User: The target is an ankyrin repeat domain-containing protein from Bacteroidota.

Target sequence: MLQYPPKILMAFGETFEDNEKIQNWLLKNGYPELAALSSAIRGSEEAVKWLIANRFPHLAVLDGAIDNDPKAYAWLKKNDMDFLITFAEACNNKLPALKLLAENKLDIFVHLAQKIIKFRDNKTFDYHKIHF

Starting minibinder: MTEEEKKELIKEVRKELVEIYLAAEFPDEFDTKMLRIKKLMDKGNPLWIEESLEFLRGLAEVKKDDPELVKKIKELIDEINRRRGQ

Structure prediction before any mutation:
């Protein structure tokens, strides 16, 4: 994820803001893997399968780590993907990870993590309201 | 302006601002400015208004040879000024 230009990362973040037009923009501008990652984070199993089938297994695993899957974290560790671990932890609101990103001038990734947290909090709020 | 009107203004401006930002290539300094504006909008900090206007005027100058993009930029500037002047 560090290799993507800031403009592309900003577009990826907008996909969590109820803006389908930006998802299509990513597809049309040569970043289908980020469009798929957004769909995967938002709950699409088809997007996870697409990521694996199209040689982006690290992004499919990142989605799993964002969902707190211990096997996903173990896979990232085994493959020396420390940045993706830090980003997944930031997406789970782990303060040390958020601070590490900010201290390394990776504010765009702090911003992205906060967008994903907000998306998931809205989903968790609805779940708790319905089931309690 | 009520808090609800302010939130709606942020939502509308954010969508148009992102579309303009994605429509062309700009100098790297605009990426940092865009991120700052989005952080201000997320917090509801009213500085987002002047930061957005400065950002849009800068884009219009850099892209002055693209009249359709400049027109879209100026329309958003006018809308922001109109809405804040209410």
């Amino acid at each position: 994820m560090l290799q993507y230009p800031p403009k592309i990362l900003m577009a990826f973040g907008e996909t969590f803001e109820d803006n389908e037009k930006i998802q299509n923009w990513l597809l049309k501008n040569g970043y289908p893997e980020l469009a798929a990652l957004s769909s995967a984070i938002r709950g699409s199993e088809e997007a996870v399968k697409w990521l694996i089938a199209n040689r982006f297994p690290h992004l499919a695993v990142l989605d799993g780590a964002i969902d707190n899957d211990p096997k996903a974290y173990a896979w990232l560790k085994k493959n020396d993907m420390d940045f993706l671990i830090t980003f997944a932890e930031a997406c789970n609101n782990k303060l040390p990870a958020l601070k590490l990103l900010a201290e390394n001038k990776l504010d765009i990734f702090v911003h992205l993590a906060q967008k994903i947290i907000k998306f998931r909090d809205n989903k968790t709020f609805d779940y708790h309201k319905i089931h309690f | 302006m009520t808090e609800e009107e302010k939130k709606e203004l942020i939502k509308e401006v954010r969508k148009e601002l992102v579309e303009i930002y994605l429509a062309a290539e700009f100098p790297d300094e605009f990426d940092t400015k865009m991120l700052r504006i989005k952080k201000l909008m997320d917090k509801g900090n009213p500085l987002w208004i002047e930061e957005s206007l400065e950002f849009l005027r800068g884009l219009a100058e850099v892209k002055k040879d693209d009249p359709e993009l400049v027109k879209k930029i100026k329309e958003l500037i006018d809308e922001i000024n109109r809405r804040r002047g209410q």

Model: Every structure and every effect on binding discussed here is computed, not measured.

User: The binder's Val18 rests against target Glu14 and Ile22. Before I order Val18Lys, does it hurt binding?

Model: Yes, predicted binding suffers badly, and the mutant has no reliable bound pose. A long, charged side chain probably fits poorly where a compact hydrophobic one sits. The starting design remains the baseline.

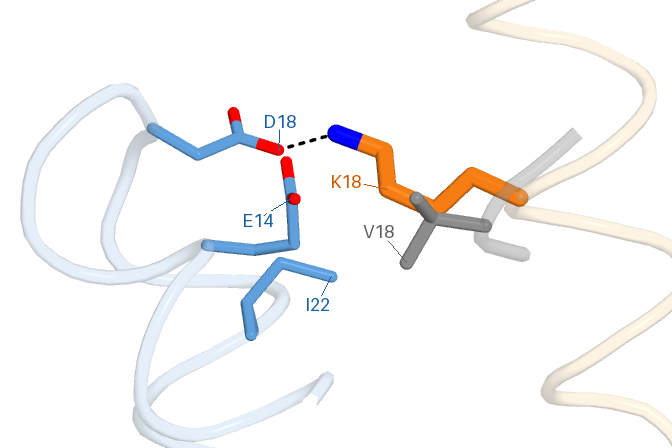
Val18Lys, with the old side chain in gray, the new one in orange, and target Glu14, Asp18 and Ile22 in blue. The close-ups each come from a single predicted structure, whose polar contacts are dashed; the description keeps to bonds found in a majority of the models.

User: Ile73, in the binder's fourth helix, makes no lasting target contact. Up, down, or flat: binding after Ile73Ala?

Model: Up, by prediction, so Ile73Ala joins the baseline. Ala73 also stays off the target, but binder Lys38 gains a hydrogen bond to target Met10's backbone and packing against target Glu14. The effect is presumably indirect, perhaps a shift in how the helices settle.

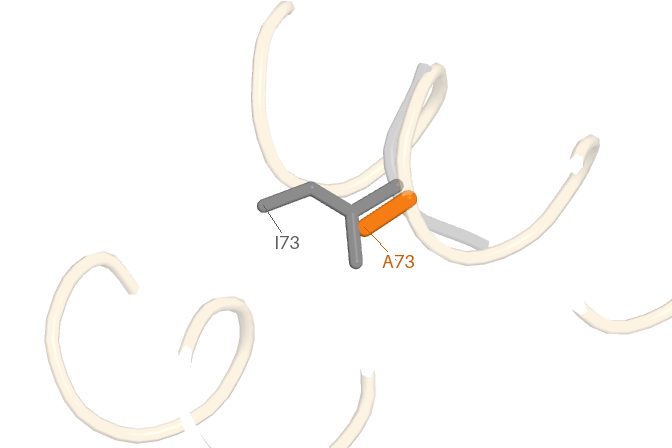
Ile73Ala, with no target residue near enough to draw.

User: Binder Lys15 only grazes target Asn19. Would Lys15Ala tighten or loosen the grip?

Model: Loosen it, the prediction says. Ala15 makes no persistent target contact, though losing so faint a touch hardly explains the drop.

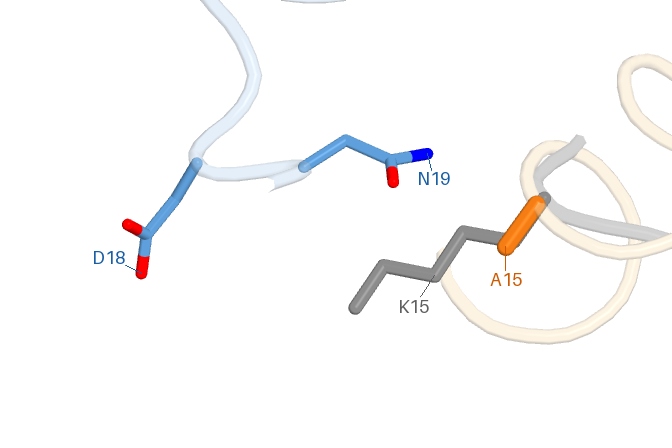
Lys15Ala beside target Asp18 and Asn19.

User: Binder Leu22 nestles among target Lys7, Ala11, Ile22 and Trp25. If Leu22Glu were built, would it beat the baseline?

Model: Probably not; it is predicted to fall far short. No convincing complex emerges, likely because burying a carboxylate in this largely nonpolar pocket is costly.

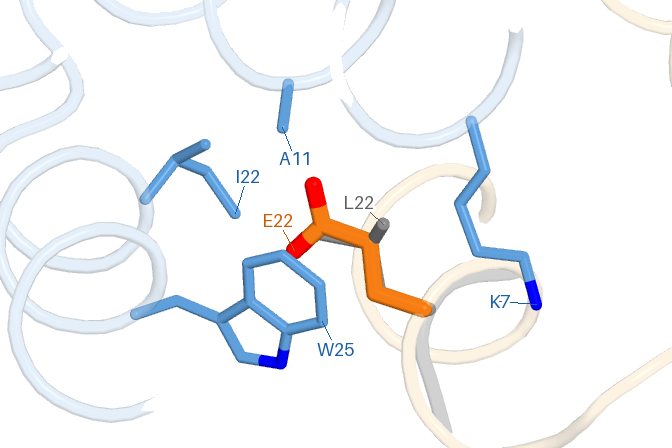
Leu22Glu overlaid on the baseline's pose, with target Lys7, Ala11, Ile22 and Trp25.

User: Leu35, on the binder's second helix, contacts target Met10, Asp107, Ile108 and His111. Should Leu35Arg count as a gain-of-binding mutant?

Model: No, it loses a great deal of predicted binding and cannot be placed with confidence. Although arginine could in principle pair with target Asp107, this site seems to need leucine's snug hydrophobic fit.

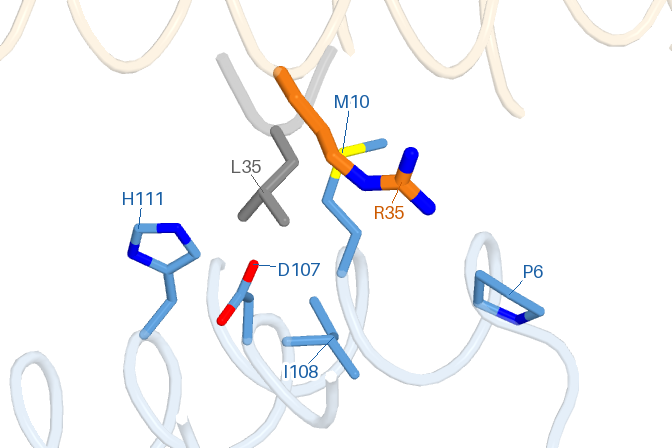
Leu35Arg amid target Pro6, Met10, Asp107, Ile108 and His111.

User: Binder Glu16 has no stable target contact, while Glu19 leans on target Lys21 and forms a salt bridge with it. Quick question: do Glu16Lys and Glu19Asp together improve binding?

Model: Yes, predicted binding rises sharply, and both enter the baseline. Lys16 stays off the target and Asp19 keeps the salt bridge. Binder Arg14 and Lys15 gain hydrogen bonds to the backbones of target Glu17 and Asp18, respectively. Arg14 also leaves target Glu14 and the like-charged target Lys115, while binder Lys38 loses its backbone bond. The shorter aspartate may draw the first helix toward the target's loop, but this pair alone cannot apportion credit.

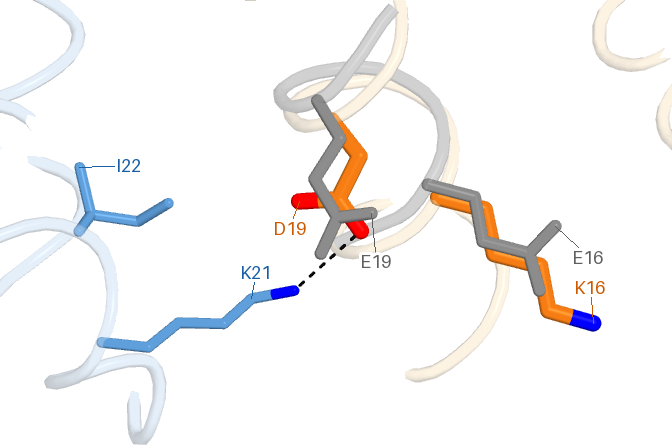
Glu19Asp and Glu16Lys, with target Lys21 and Ile22.

User: Glu25, in a binder loop, forms a salt bridge with target Lys7. Before Glu25Asp goes on the order sheet, does it hurt binding?

Model: No, it is predicted to be essentially neutral. Asp25 keeps the bridge, so either length of acid seems to serve. The baseline keeps Glu25.

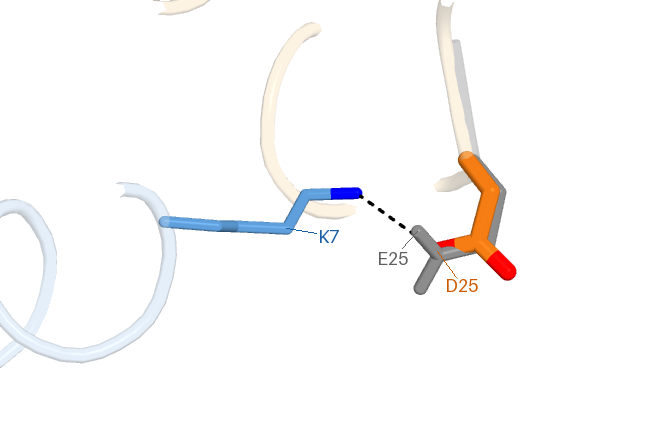
Glu25Asp next to target Lys7.

User: Binder Ala24 hydrogen-bonds through its backbone to target Lys7, and binder Lys39 pairs with target Asp107. Is binding up, down, or flat after Ala24Pro plus Lys39Arg?

Model: Down, and steeply, in the prediction. Pro24 loses the hydrogen bond, and Arg39 trades the salt bridge for packing on target His111. Binder Tyr21 and Leu22 also shed some packing. Proline may distort the loop, but either mutation could be responsible.

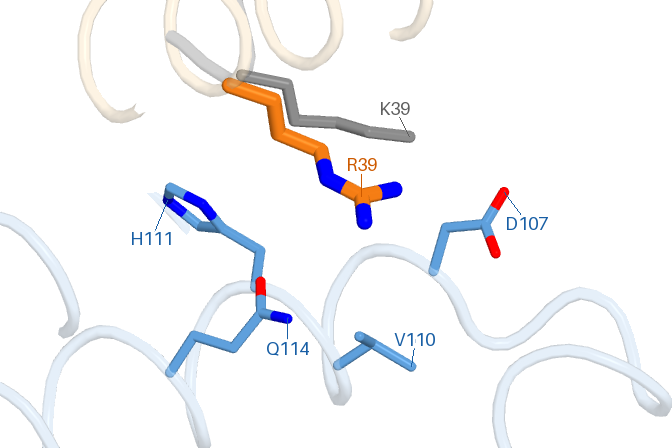
Lys39Arg with target Asp107, Val110, His111 and Gln114.

User: Binder Asp19 bridges to target Lys21. Would the reversion Asp19Glu tighten or loosen the grip?

Model: It is expected to loosen it. The bridge survives and binder Arg14 gains another with target Glu17, but binder Lys15 loses its bond to target Asp18's backbone. Since binder Lys16 is still present, the shorter acid itself contributes, plausibly by positioning the helix.

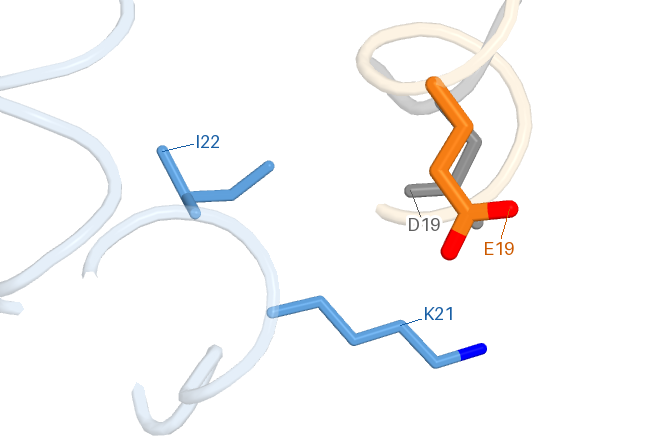
Asp19Glu near target Lys21 and Ile22.

User: Binder Lys15 now bonds to target Asp18's backbone and lies against target Asn19. Assuming Lys15Ala were built on this baseline, would it come out ahead?

Model: Probably not; its computed binding falls far short. Ala15 loses both contacts, and binder Arg14 loses its bond to target Glu17. The penalty is larger than before, probably because the lysine now does more.

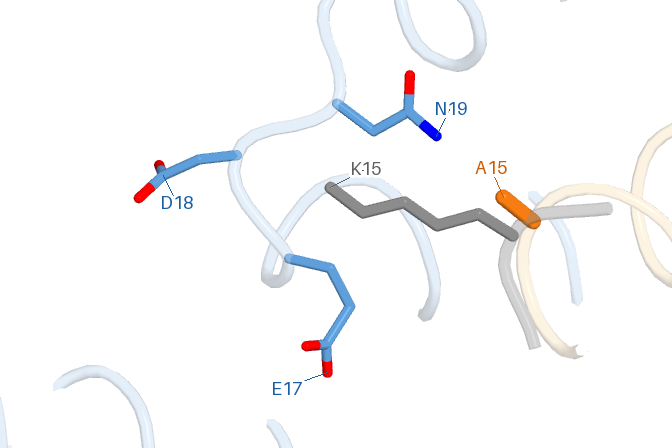
Lys15Ala with target Glu17, Asp18 and Asn19.

User: Binder Asp31 sits against target Pro6. Is Asp31Ala a gain-of-binding mutant?

Model: No, it loses predicted binding. Ala31 only brushes target Pro6 and Met10, and binder Tyr21 loses its backbone hydrogen bond to target Lys7. Aspartate may help seat this edge of the interface.

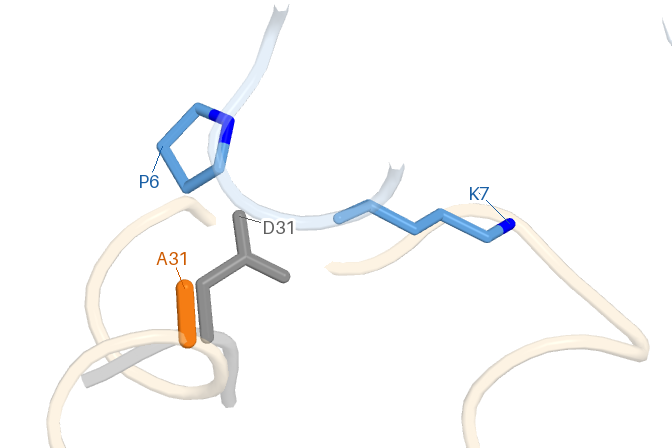
Asp31Ala beside target Pro6 and Lys7.

User: Back to binder Leu35, against target Met10, Asp107, Ile108 and His111. Does Leu35Tyr bind better?

Model: No, it is predicted to bind much worse. Tyr35 retains only target Met10 and His111. Binder Met34 comes off target Met10, and binder Lys39 loses its bridge to target Asp107. The ring is probably too bulky and displaces the helix.

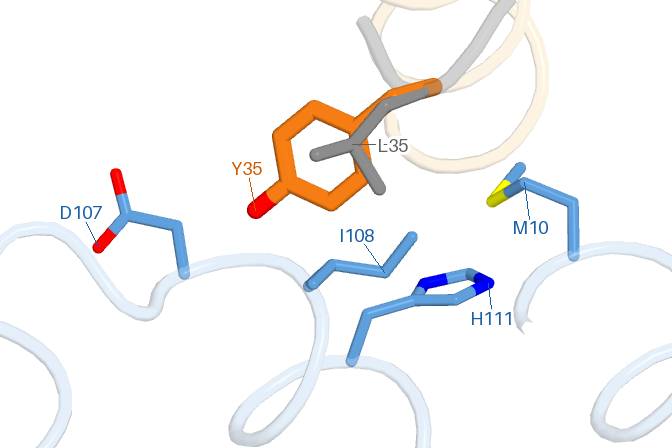
Leu35Tyr among target Met10, Asp107, Ile108 and His111.

User: Binder Tyr21 lies across target Lys7 and Met10, with a backbone hydrogen bond to that lysine. Before I order Tyr21Gln, does binding suffer?

Model: Yes, severely, according to the prediction. Gln21 keeps the backbone bond but loses the packing, and binder Arg14 and Lys15 lose their hydrogen bonds to the target's loop. The ring's broad surface likely anchors the helix.

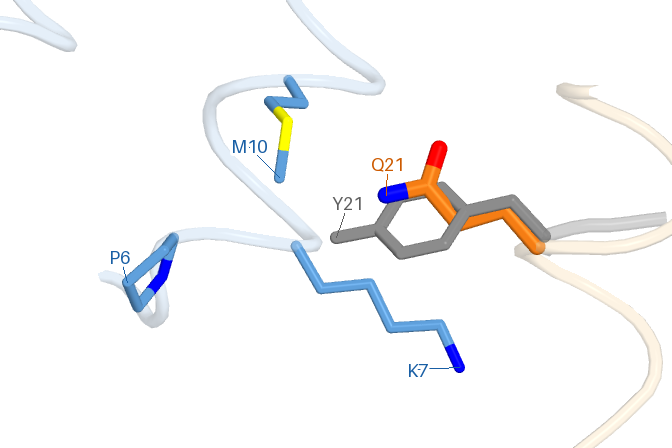
Tyr21Gln with target Pro6, Lys7 and Met10.

User: Binder Lys15 engages target Asp18 and Asn19, and binder Asp31 touches target Pro6. Up, down, or flat after Lys15Ser with Asp31Glu?

Model: Far down, as modelled, with no dependable pose. Serine is probably too short to replace lysine, consistent with the alanine mutants, but its effect cannot be separated from Glu31's.

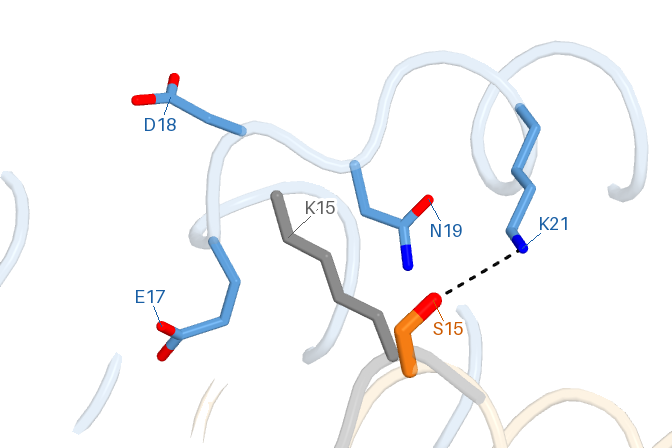
Lys15Ser with target Glu17, Asp18, Asn19 and Lys21.

User: Binder Tyr21 covers target Lys7 and Met10. Would Tyr21Trp tighten or loosen the hold?

Model: Loosen it, by prediction, though less than glutamine does. Trp21 keeps the packing and backbone bond, and binder Leu22 gains a backbone bond to target Trp25. However, binder Arg14, Glu25 and Asp31 lose their respective links to target Glu17, Lys7 and Pro6. An aromatic ring seems to suit the site, but the larger one may unsettle its neighbors.

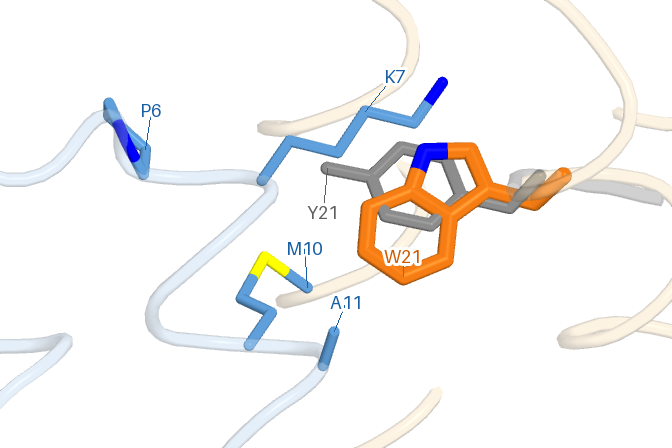
Tyr21Trp with target Pro6, Lys7, Met10 and Ala11.

User: Binder Lys38 touches target Met10 and His111 and forms a salt bridge with target Glu14. If built, would Lys38Leu beat the baseline?

Model: Most likely, yes: predicted binding improves, and this becomes the baseline. Leu38 presses against target Met10 and Glu14. Nonpolar packing apparently outweighs the lost salt bridge, even though binder Arg14 also loses its bond to target Glu17, and binder Glu25 its bridge to target Lys7.

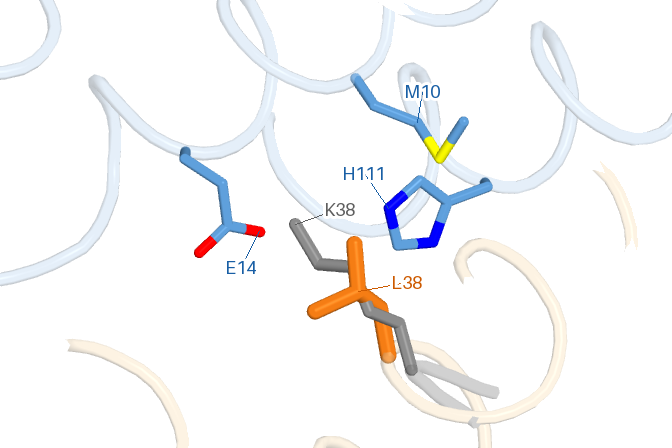
Lys38Leu with target Met10, Glu14 and His111.

User: Binder Asp31 meets target Pro6, and binder Leu35 fits against target Met10, Asp107, Ile108 and His111. Should Asp31Val with Leu35Glu be considered a gain of binding?

Model: No, the predicted loss is large. Val31 holds no lasting contact, Glu35 merely skims target Pro6, and binder Leu22 slips off target Ala11, although binder Glu25 regains its bridge. An acid is probably unwelcome on a hydrophobic patch beside target Asp107, but Val31 may share the blame.

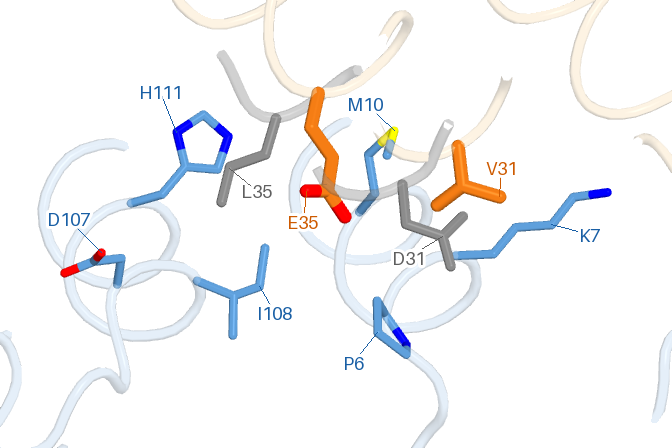
Leu35Glu and Asp31Val, with target Pro6, Lys7, Met10, Asp107, Ile108 and His111.

User: Which design comes out best overall?

Model: The one carrying Glu16Lys, Glu19Asp, Lys38Leu and Ile73Ala. Its predicted binding is far better than the starting design's, and its interface is modelled with confidence.

Final sequence: MTEEEKKELIKEVRKKLVDIYLAAEFPDEFDTKMLRILKLMDKGNPLWIEESLEFLRGLAEVKKDDPELVKKAKELIDEINRRRGQ

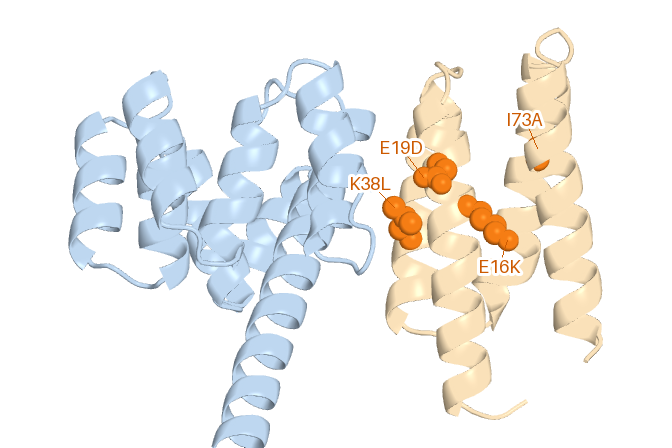
The final complex, with the target in pale blue, the binder in pale orange and the mutated side chains as orange spheres.

User: What does this target want from a binder?

Model: The predictions favor a closely fitted hydrophobic center spread over two binder helices. On the first, Val18 meets target Glu14 and Ile22, Tyr21 covers target Lys7 and Met10, and Leu22 fills the pocket by target Ala11 and Trp25. On the second, binder Met34, Leu35 and Leu38 gather around target Met10, with leucine preferred to lysine at 38.

At the rim, they favor polar side chains of suitable reach: lysine at binder position 15 for the target's loop at Asp18 and Asn19, aspartate over glutamate at 19 for target Lys21, and aspartate at 31 against target Pro6. Either acid serves at 25, and positions off the interface, such as 73, can matter too.

They disfavor charge at binder positions 18, 22 and 35, oversized rings at 21 and 35, removing the ring at 21, and trimming 15 or 31 to alanine.